An antibody Fv against a cupin barrel protein

The surface this antibody Fv covers is a stretch of strands and adjoining loops on a Cupin 2 conserved barrel domain-containing protein from the Patescibacteria group. It combines a hydrophobic patch, several glutamates and lysines, and a glycine-rich loop. All structures and binding effects here are computed predictions, and none has been measured.

Target sequence: MKLHKKFNHDLPGVHVWGERGEVDIRINFGTFRAGEVFHPDPKHYHNDRTTYFCVLDGMLIVEVEGKEIIVNQDAMLEVSSMEVYRTIGVGGQGCIFVVIGSHNKPSRIVVEN

Starting design: VH: EVQLQQSGPELVKPGASVKMSCKASGYTLTSYDIHWVKQKPGQGLEWIGYIDPKNGNTKYNEKFKGKATLTSDKSSSTAYMELSSLTSEDSAVYYCARGQSFEYWGQGTLVTVSA VL: DIVMTQSPATLSVTPGDRVSLSCRASQSIGKYLHWYRQKSHESPRLLIKYVNVRMSGIPSRFSGSGSGSDFTLSINSVEPEDVGVYYCQNADQDSSTFGSGTKLEIK

Folding the sequences together gives this model.
């Protein structure tokens, strides 16, 4: 068995559990308190990865194919391969969320705005 | 910088039609819906409808079906609204706005219908 | 069709006052509620989206609360620049409905 410690993600307030090549799935999590600044990531897609957004507390806002989707504790957002998406915000009371990718290889394809 | 630039004011006669434009810059037009909003002088905001420039699909407030026609042109990055059979009730400022949470608005097009 | 009812229609205040603007939906719209301010001769400006997500550049004195059908915009210390008409908007799904507006003015 292995204990995987978290690492900082490039996005402020977001962390990664497990390095590429050591963990088969991608696990990011974010912790944002009320008033903390959220930095949207660029638009992107994956041609071979499904991405899941799970909210543990608060509200997360995800843009998928130009549509804004609110994610609360009552649902999991599944984003299929080839769908263009980005995380764009958290609720005003903050958010604790987990993002799970179906694999942990570099696969992000950035899209022009 | 995302901008929506609308066409200039229109003075038109009852019974005529008018077509106004909303030119998008700073982003790709087909990435977001364009909504249209009416505001009569001294009154509130009234949603007209939207167009999805990617595929041309539209949705209208029932009140404006038959009055407004929404189109777009990808090559010029421009959305259009045509108002038909104009009456004095159509005298208003008309705005375009981008997306579902209207962060970006055009400056408005004043339409004056005068006998 | 969802009706958005705003109250009061007009609110006359002194700078520094704490104010609350009410918006009620005729049926539940969850958290799909936006707030705008329109100053004279300007386009509306998005202040807060999805009940409580304050837009960049909007002062921290503005806050939103509520869910379902009952929503509030609060200004904890009104400034003269806050004069204008405030609109709430139902943004649930493919349609949109604005409230009738609350005019905020300085005594």
């Amino acid at each position: 068995m292995k204990l995987h410690k978290k690492f900082n993600h490039d996005l402020p307030g977001v962390h990664v559990w497990g390095e590429r090549g050591e963990v088969d799935i991608r696990i990011n999590f974010g912790t944002f308190r009320a008033g903390e600044v959220f930095h949207p990531d660029p638009k992107h897609y994956h041609n071979d990865r499904t991405t899941y957004f799970c909210v543990l507390d608060g509200m997360l806002i995800v843009e998928v194919e130009g549509k804004e989707i609110i994610v609360n504790q009552d649902a999991m957002l599944e984003v299929s391969s080839m769908e263009v998406y980005r995380t764009i915000g958290v609720g005003g009371q903050g958010c604790i969320f987990v993002v799970i990718g179906s694999h942990n290889k570099p696969s992000r394809i950035v899209v022009e705005n | 910088e995302v901008q929506l630039q609308q066409s200039g004011p229109e003075l038109v006669k009852p019974g005529a039609s008018v077509k106004m434009s909303c030119k998008a810059s700073g982003y790709t037009l087909t990435s977001y819906d364009i909504h249209w909003v009416k505001q009569k002088p001294g009154q509130g905001l009234e949603w007209i409808g939207y167009i999805d420039p990617k595929n041309g699909n539209t949705k209208y407030n029932e009140k404006f079906k038959g009055k407004a026609t929404l189109t777009s042109d990808k090559s010029s990055s421009t959305a259009y609204m045509e108002l038909s059979s104009l009456t004095s009730e159509d005298s208003a400022v008309y705005y375009c706005a981008r997306g579902q949470s209207f962060e970006y608005w055009g400056q408005g097009t004043l339409v004056t219908v005068s006998a | 069709d969802i009706v958005m009812t705003q109250s009061p229609a007009t609110l006359s205040v002194t700078p520094g006052d704490r104010v609350s603007l009410s918006c009620r939906a005729s049926q539940s719209i969850g958290k799909y509620l936006h707030w705008y301010r329109q100053k004279s001769h300007e386009s509306p400006r998005l202040l807060i989206k999805y009940v409580n997500v304050r837009m960049s550049g909007i002062p921290s004195r503005f806050s939103g609360s509520g869910s379902g059908s009952d929503f509030t915009l609060s200004i904890n210390s009104v400034e003269p620049e806050d004069v204008g008409v405030y609109y709430c908007q139902n943004a649930d799904q493919d349609s949109s409905t604005f409230g009738s507006g609350t005019k905020l003015e300085i005594k």

Numbering runs sequentially along each chain and follows no antibody scheme. At the start, the light chain covers target M59, I61 and I70 and reaches the loop at G91 and G92. The heavy chain faces target K43, E63, E65 and K67, and both chains meet target E68. Each mutant is built on, and compared with, the best design so far, called the working design.

In the presence of light-chain Y50V, predicted binding appears greatly diminished. The CDR-L2 tyrosine lies against target M59, I61, E68 and I70 and hydrogen bonds to E68. With valine the complex cannot be modelled reliably, so there are no new contacts to read. A short, branched side chain probably cannot span the patch as the ring does. Tyrosine stays for now.

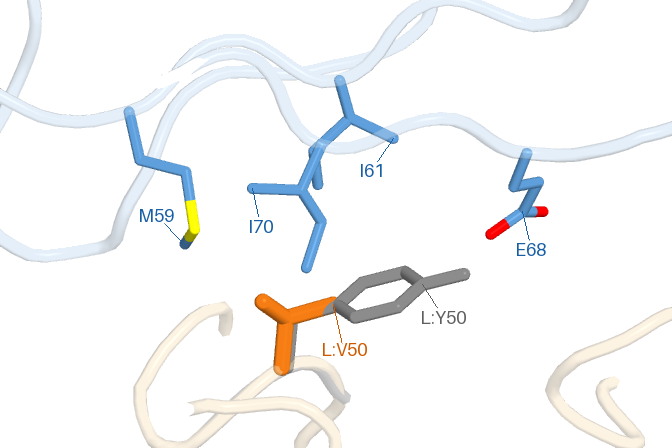
Light-chain Y50V laid onto the earlier pose, with the old side chain in gray, the new one in orange and target M59, I61, E68 and I70 in blue. Each close-up shows one of several predicted models, with close polar atoms joined by dashes; some don't hold up in repeat predictions, and the text doesn't count them.

With light-chain N52D, the modelled interaction is reinforced. This CDR-L2 asparagine rests on target G92 and hydrogen bonds to its backbone through both side chain and main chain. Aspartate keeps the packing and a bond to that backbone, but loses the main-chain pairing. A carboxylate can be a good acceptor for exposed backbone amides, though the contacts alone do not account for the gain. The edit enters the working design.

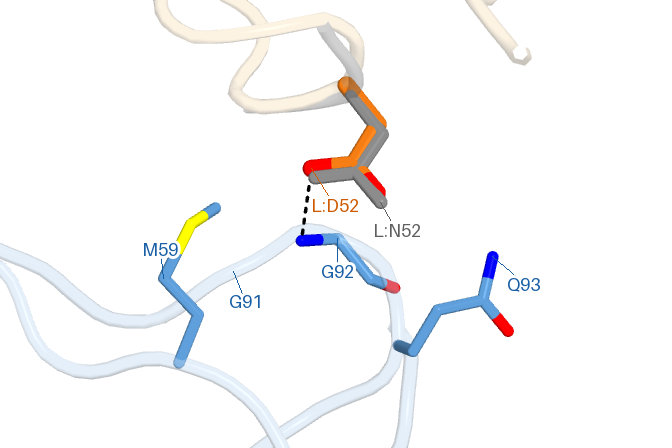
Light-chain N52D beside target M59, G91, G92 and Q93.

The binder is next changed by light-chain Y50F, and the prediction is enhanced binding. Removing the hydroxyl costs the hydrogen bond to target E68, while the ring stays against I61, E68 and I70. Nearby, light-chain Y32 gains a hydrogen bond to the backbone of target I70. The ring seems to be what matters here, and its hydroxyl may not repay the cost of leaving water. Phenylalanine is carried forward.

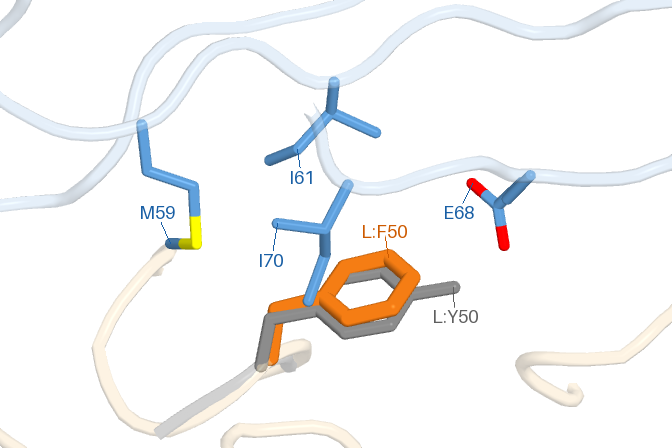
Light-chain Y50F with target M59, I61, E68 and I70.

Once heavy-chain S31H is in the sequence, affinity is expected to be essentially unchanged. The CDR-H1 serine only grazes target K43, E65 and G66, whereas histidine hydrogen bonds to K43. A bond to a flexible lysine may be worth little more than the bonds to water it replaces. The working design keeps serine.

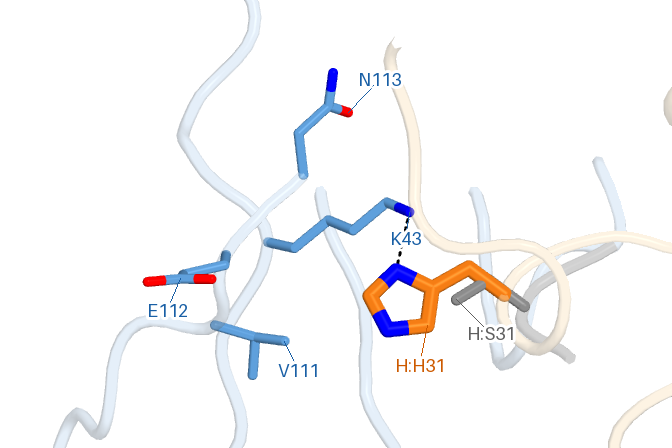
Heavy-chain S31H near target K43, V111, E112 and N113.

The light-chain F50M mutant is predicted to bind less tightly than the working design. Methionine touches the same target residues as phenylalanine, I61, E68 and I70, but across the interface heavy-chain Y32 loses both its hydrogen bond and its packing with target K43. Hydrophobicity alone is evidently not enough, and a rigid, flat ring may seat the whole Fv better than a flexible chain. Phenylalanine remains.

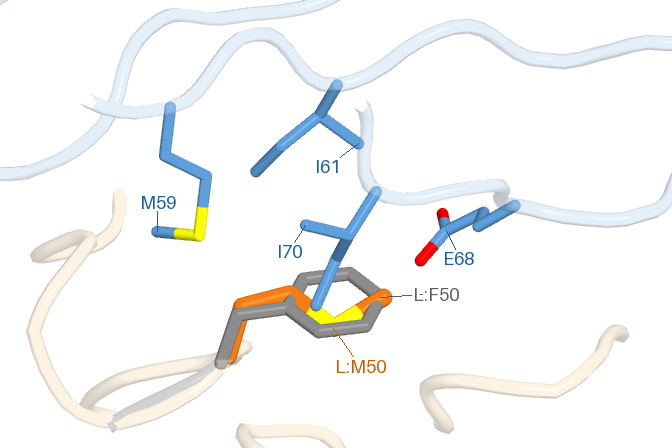
Light-chain F50M with target M59, I61, E68 and I70.

It seems that light-chain D52N, placed in the working design, is unfavorable to predicted binding. The restored asparagine still hydrogen bonds to the backbone of target G92 but does not pack against it as aspartate does. Since asparagine did pack there in the starting design, that loss is at best a partial explanation. Still, aspartate is preferred with either aromatic residue at light-chain position 50, and it is retained.

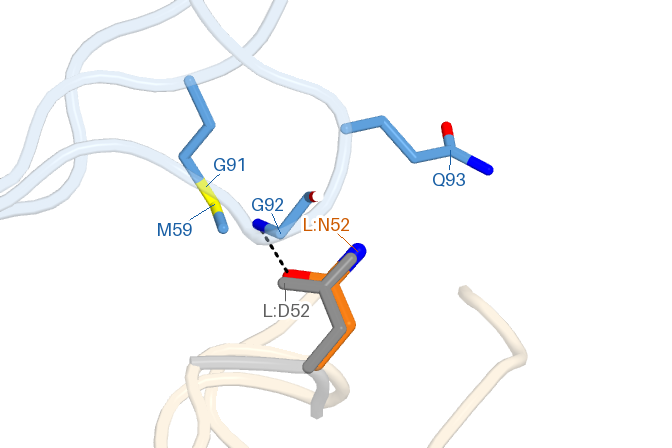
Light-chain D52N beside target M59, G91, G92 and Q93.

In the presence of light-chain Y32P, computed binding appears sharply diminished. This CDR-L1 tyrosine leans on target I70 and hydrogen bonds to its backbone, and the proline mutant yields no dependable complex. Proline restricts the main chain and removes its amide hydrogen, so the damage may lie in the shape of the loop. The edit is dropped.

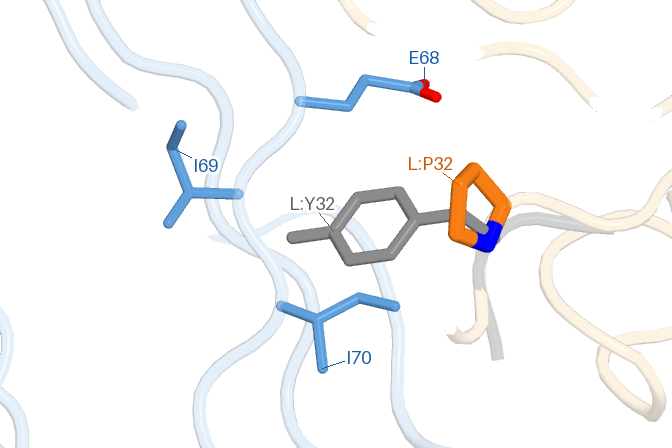
Light-chain Y32P alongside target E68, I69 and I70.

Owing to heavy-chain Q100N, the predicted interaction is reinforced. The CDR-H3 glutamine packs against target K67 and hydrogen bonds to the backbone of E68. Asparagine, one methylene shorter, keeps both contacts and also packs against E68, while light-chain F50 picks up target M59. The shorter amide plausibly lets the Fv settle more snugly onto this strand. It joins the working design.

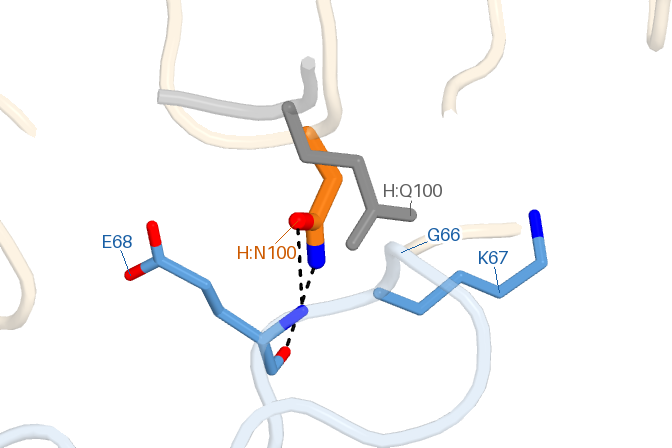
Heavy-chain Q100N with target G66, K67 and E68.

Changing the binder by light-chain Y32K has no net effect on modelled binding. Lysine gives up the tyrosine's backbone hydrogen bond and packing at target I70, and merely brushes that residue. Those contacts therefore look dispensable, which supports the idea that proline does its harm through the loop backbone. Tyrosine is left in place.

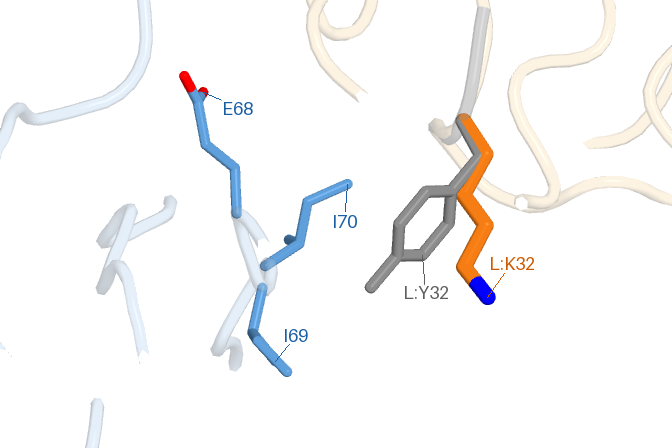
Light-chain Y32K alongside target E68, I69 and I70.

Once heavy-chain E103Q is in the sequence, predicted affinity stays about where it is. Neither glutamate nor glutamine at this CDR-H3 position makes lasting contact with the target, so the charge is probably too remote to matter. The edit is not taken up.

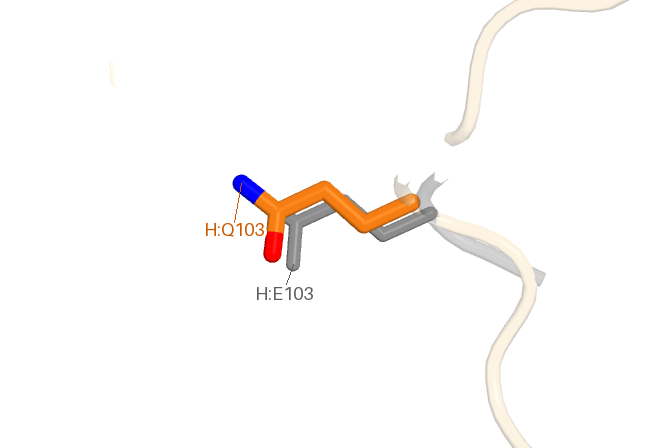
Heavy-chain E103Q, with no target residue close enough to draw.

The light-chain D94E mutant is expected to bind about as well as the working design. This CDR-L3 side chain keeps its charge and grows by one methylene, without steadily engaging the target in either form. Aspartate stays.

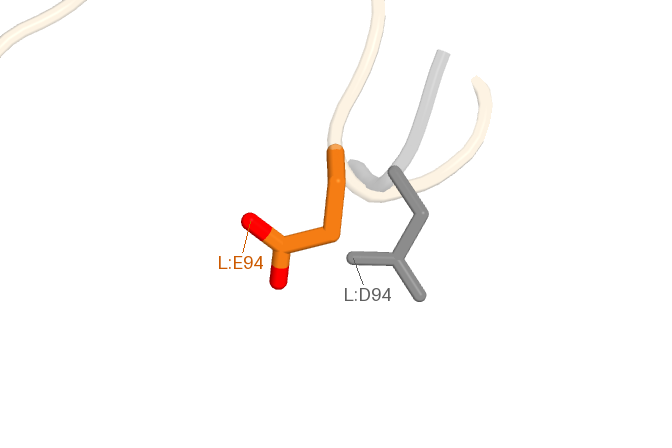
Light-chain D94E, with no target residue within drawing range.

Light-chain F50K, placed in the working design, seems strongly unfavorable to predicted binding. Phenylalanine now covers target M59, I61, E68 and I70, and with lysine no trustworthy binding arrangement emerges. Although lysine could in principle pair with target E68, it removes the ring and brings a charge to a largely hydrophobic patch, which likely outweighs any attraction. Phenylalanine is kept.

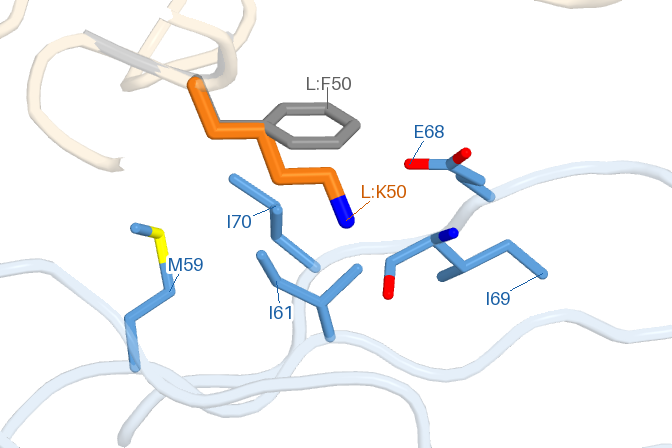
Light-chain F50K laid onto the earlier pose, with target M59, I61, E68, I69 and I70.

In the presence of heavy-chain S101R, modelled binding appears diminished. The CDR-H3 serine hydrogen bonds to target E68, and arginine replaces that bond with a salt bridge and some packing. Meanwhile, heavy-chain T28 loses its hydrogen bond to the backbone of target N113. Target E68 already has a positive partner in light-chain K49, so a second may add little, and arginine's bulk may nudge the heavy chain out of place. Serine remains.

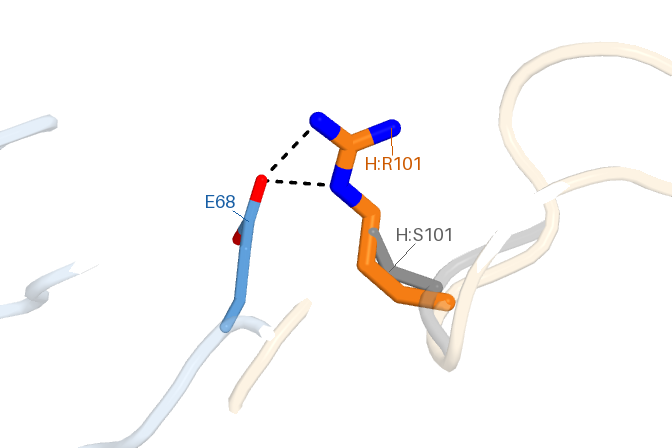
Heavy-chain S101R with target E68.

With heavy-chain K54R, the computed interaction is largely undisturbed. Lysine and arginine both form a salt bridge from CDR-H2 to target E65, so either positive side chain seems to serve. The bond from heavy-chain T28 to target N113 disappears here too, suggesting that its loss alone does not explain the penalty for heavy-chain S101R. The working design keeps lysine.

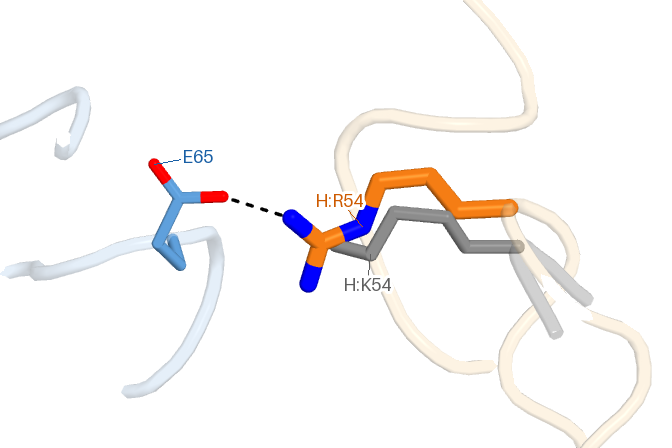
Heavy-chain K54R with target E65.

The binder is changed by heavy-chain N100D, and impaired binding is predicted to follow. Aspartate retains the packing on target K67 and the bond to the backbone of E68, but no longer packs against E68. The salt bridge from heavy-chain K54 to target E65 is lost, as is the bond from heavy-chain T28 to target N113. Despite the neighboring lysine, this stretch of the target is acidic overall and probably repels an added carboxylate. Asparagine stays.

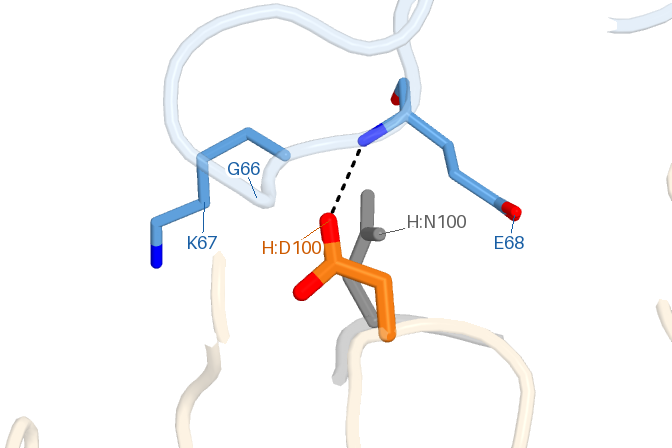
Heavy-chain N100D with target G66, K67 and E68.

Once heavy-chain S101E is in the sequence, affinity is predicted to be far lower. The mutant has no reliably modelled complex, but the serine it replaces hydrogen bonds to target E68, so glutamate would likely set one carboxylate against another. Taken with the arginine result, this suggests a position suited to a small, neutral hydrogen-bond donor. Serine is retained.

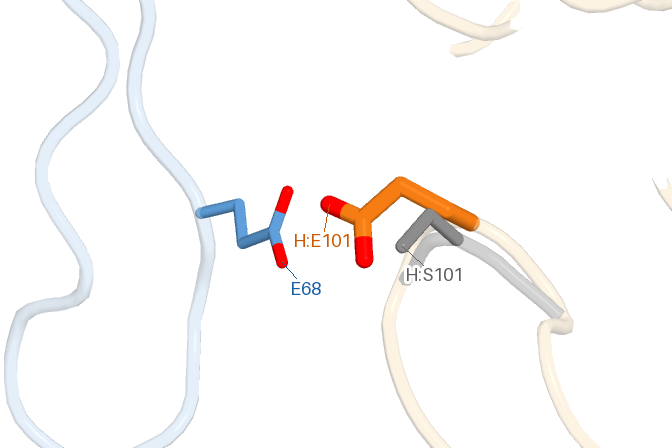
Heavy-chain S101E with target E68.

The best design overall is light-chain N52D + light-chain Y50F + heavy-chain Q100N. It is predicted to bind far better than the starting design, and its interface is modelled with confidence. That model also shows light-chain K49 packing against target E68 and light-chain Q93 hydrogen bonding to target K67.

Final design: VH: EVQLQQSGPELVKPGASVKMSCKASGYTLTSYDIHWVKQKPGQGLEWIGYIDPKNGNTKYNEKFKGKATLTSDKSSSTAYMELSSLTSEDSAVYYCARGNSFEYWGQGTLVTVSA VL: DIVMTQSPATLSVTPGDRVSLSCRASQSIGKYLHWYRQKSHESPRLLIKFVDVRMSGIPSRFSGSGSGSDFTLSINSVEPEDVGVYYCQNADQDSSTFGSGTKLEIK

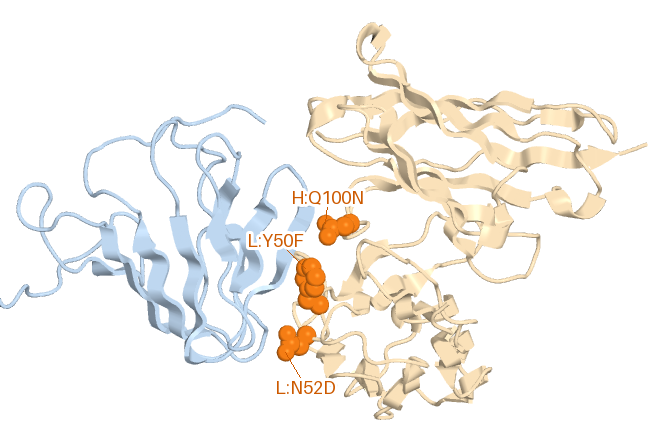
The whole final complex, with the target in pale blue, the binder in pale orange and the side chains that differ from the start as orange spheres.

For this target, the predictions favor an aromatic ring at light-chain position 50, preferably phenylalanine, over target M59, I61 and I70, and aspartate at light-chain position 52 against the backbone of target G92. Facing target K67 and E68, they favor small, neutral, polar side chains: asparagine at heavy-chain position 100 and serine at 101. Lysine or arginine serves at heavy-chain position 54, opposite target E65. Heavy-chain Y32, heavy-chain D33 and light-chain K49 also meet the target's charged residues in the final model, but their importance is untested.

The predictions argue against valine, methionine or lysine in place of the ring, proline at light-chain position 32, acids at heavy-chain positions 100 and 101, and arginine at heavy-chain 101. On this surface, a close-fitting side chain is expected to count for more than an extra hydrogen bond or salt bridge.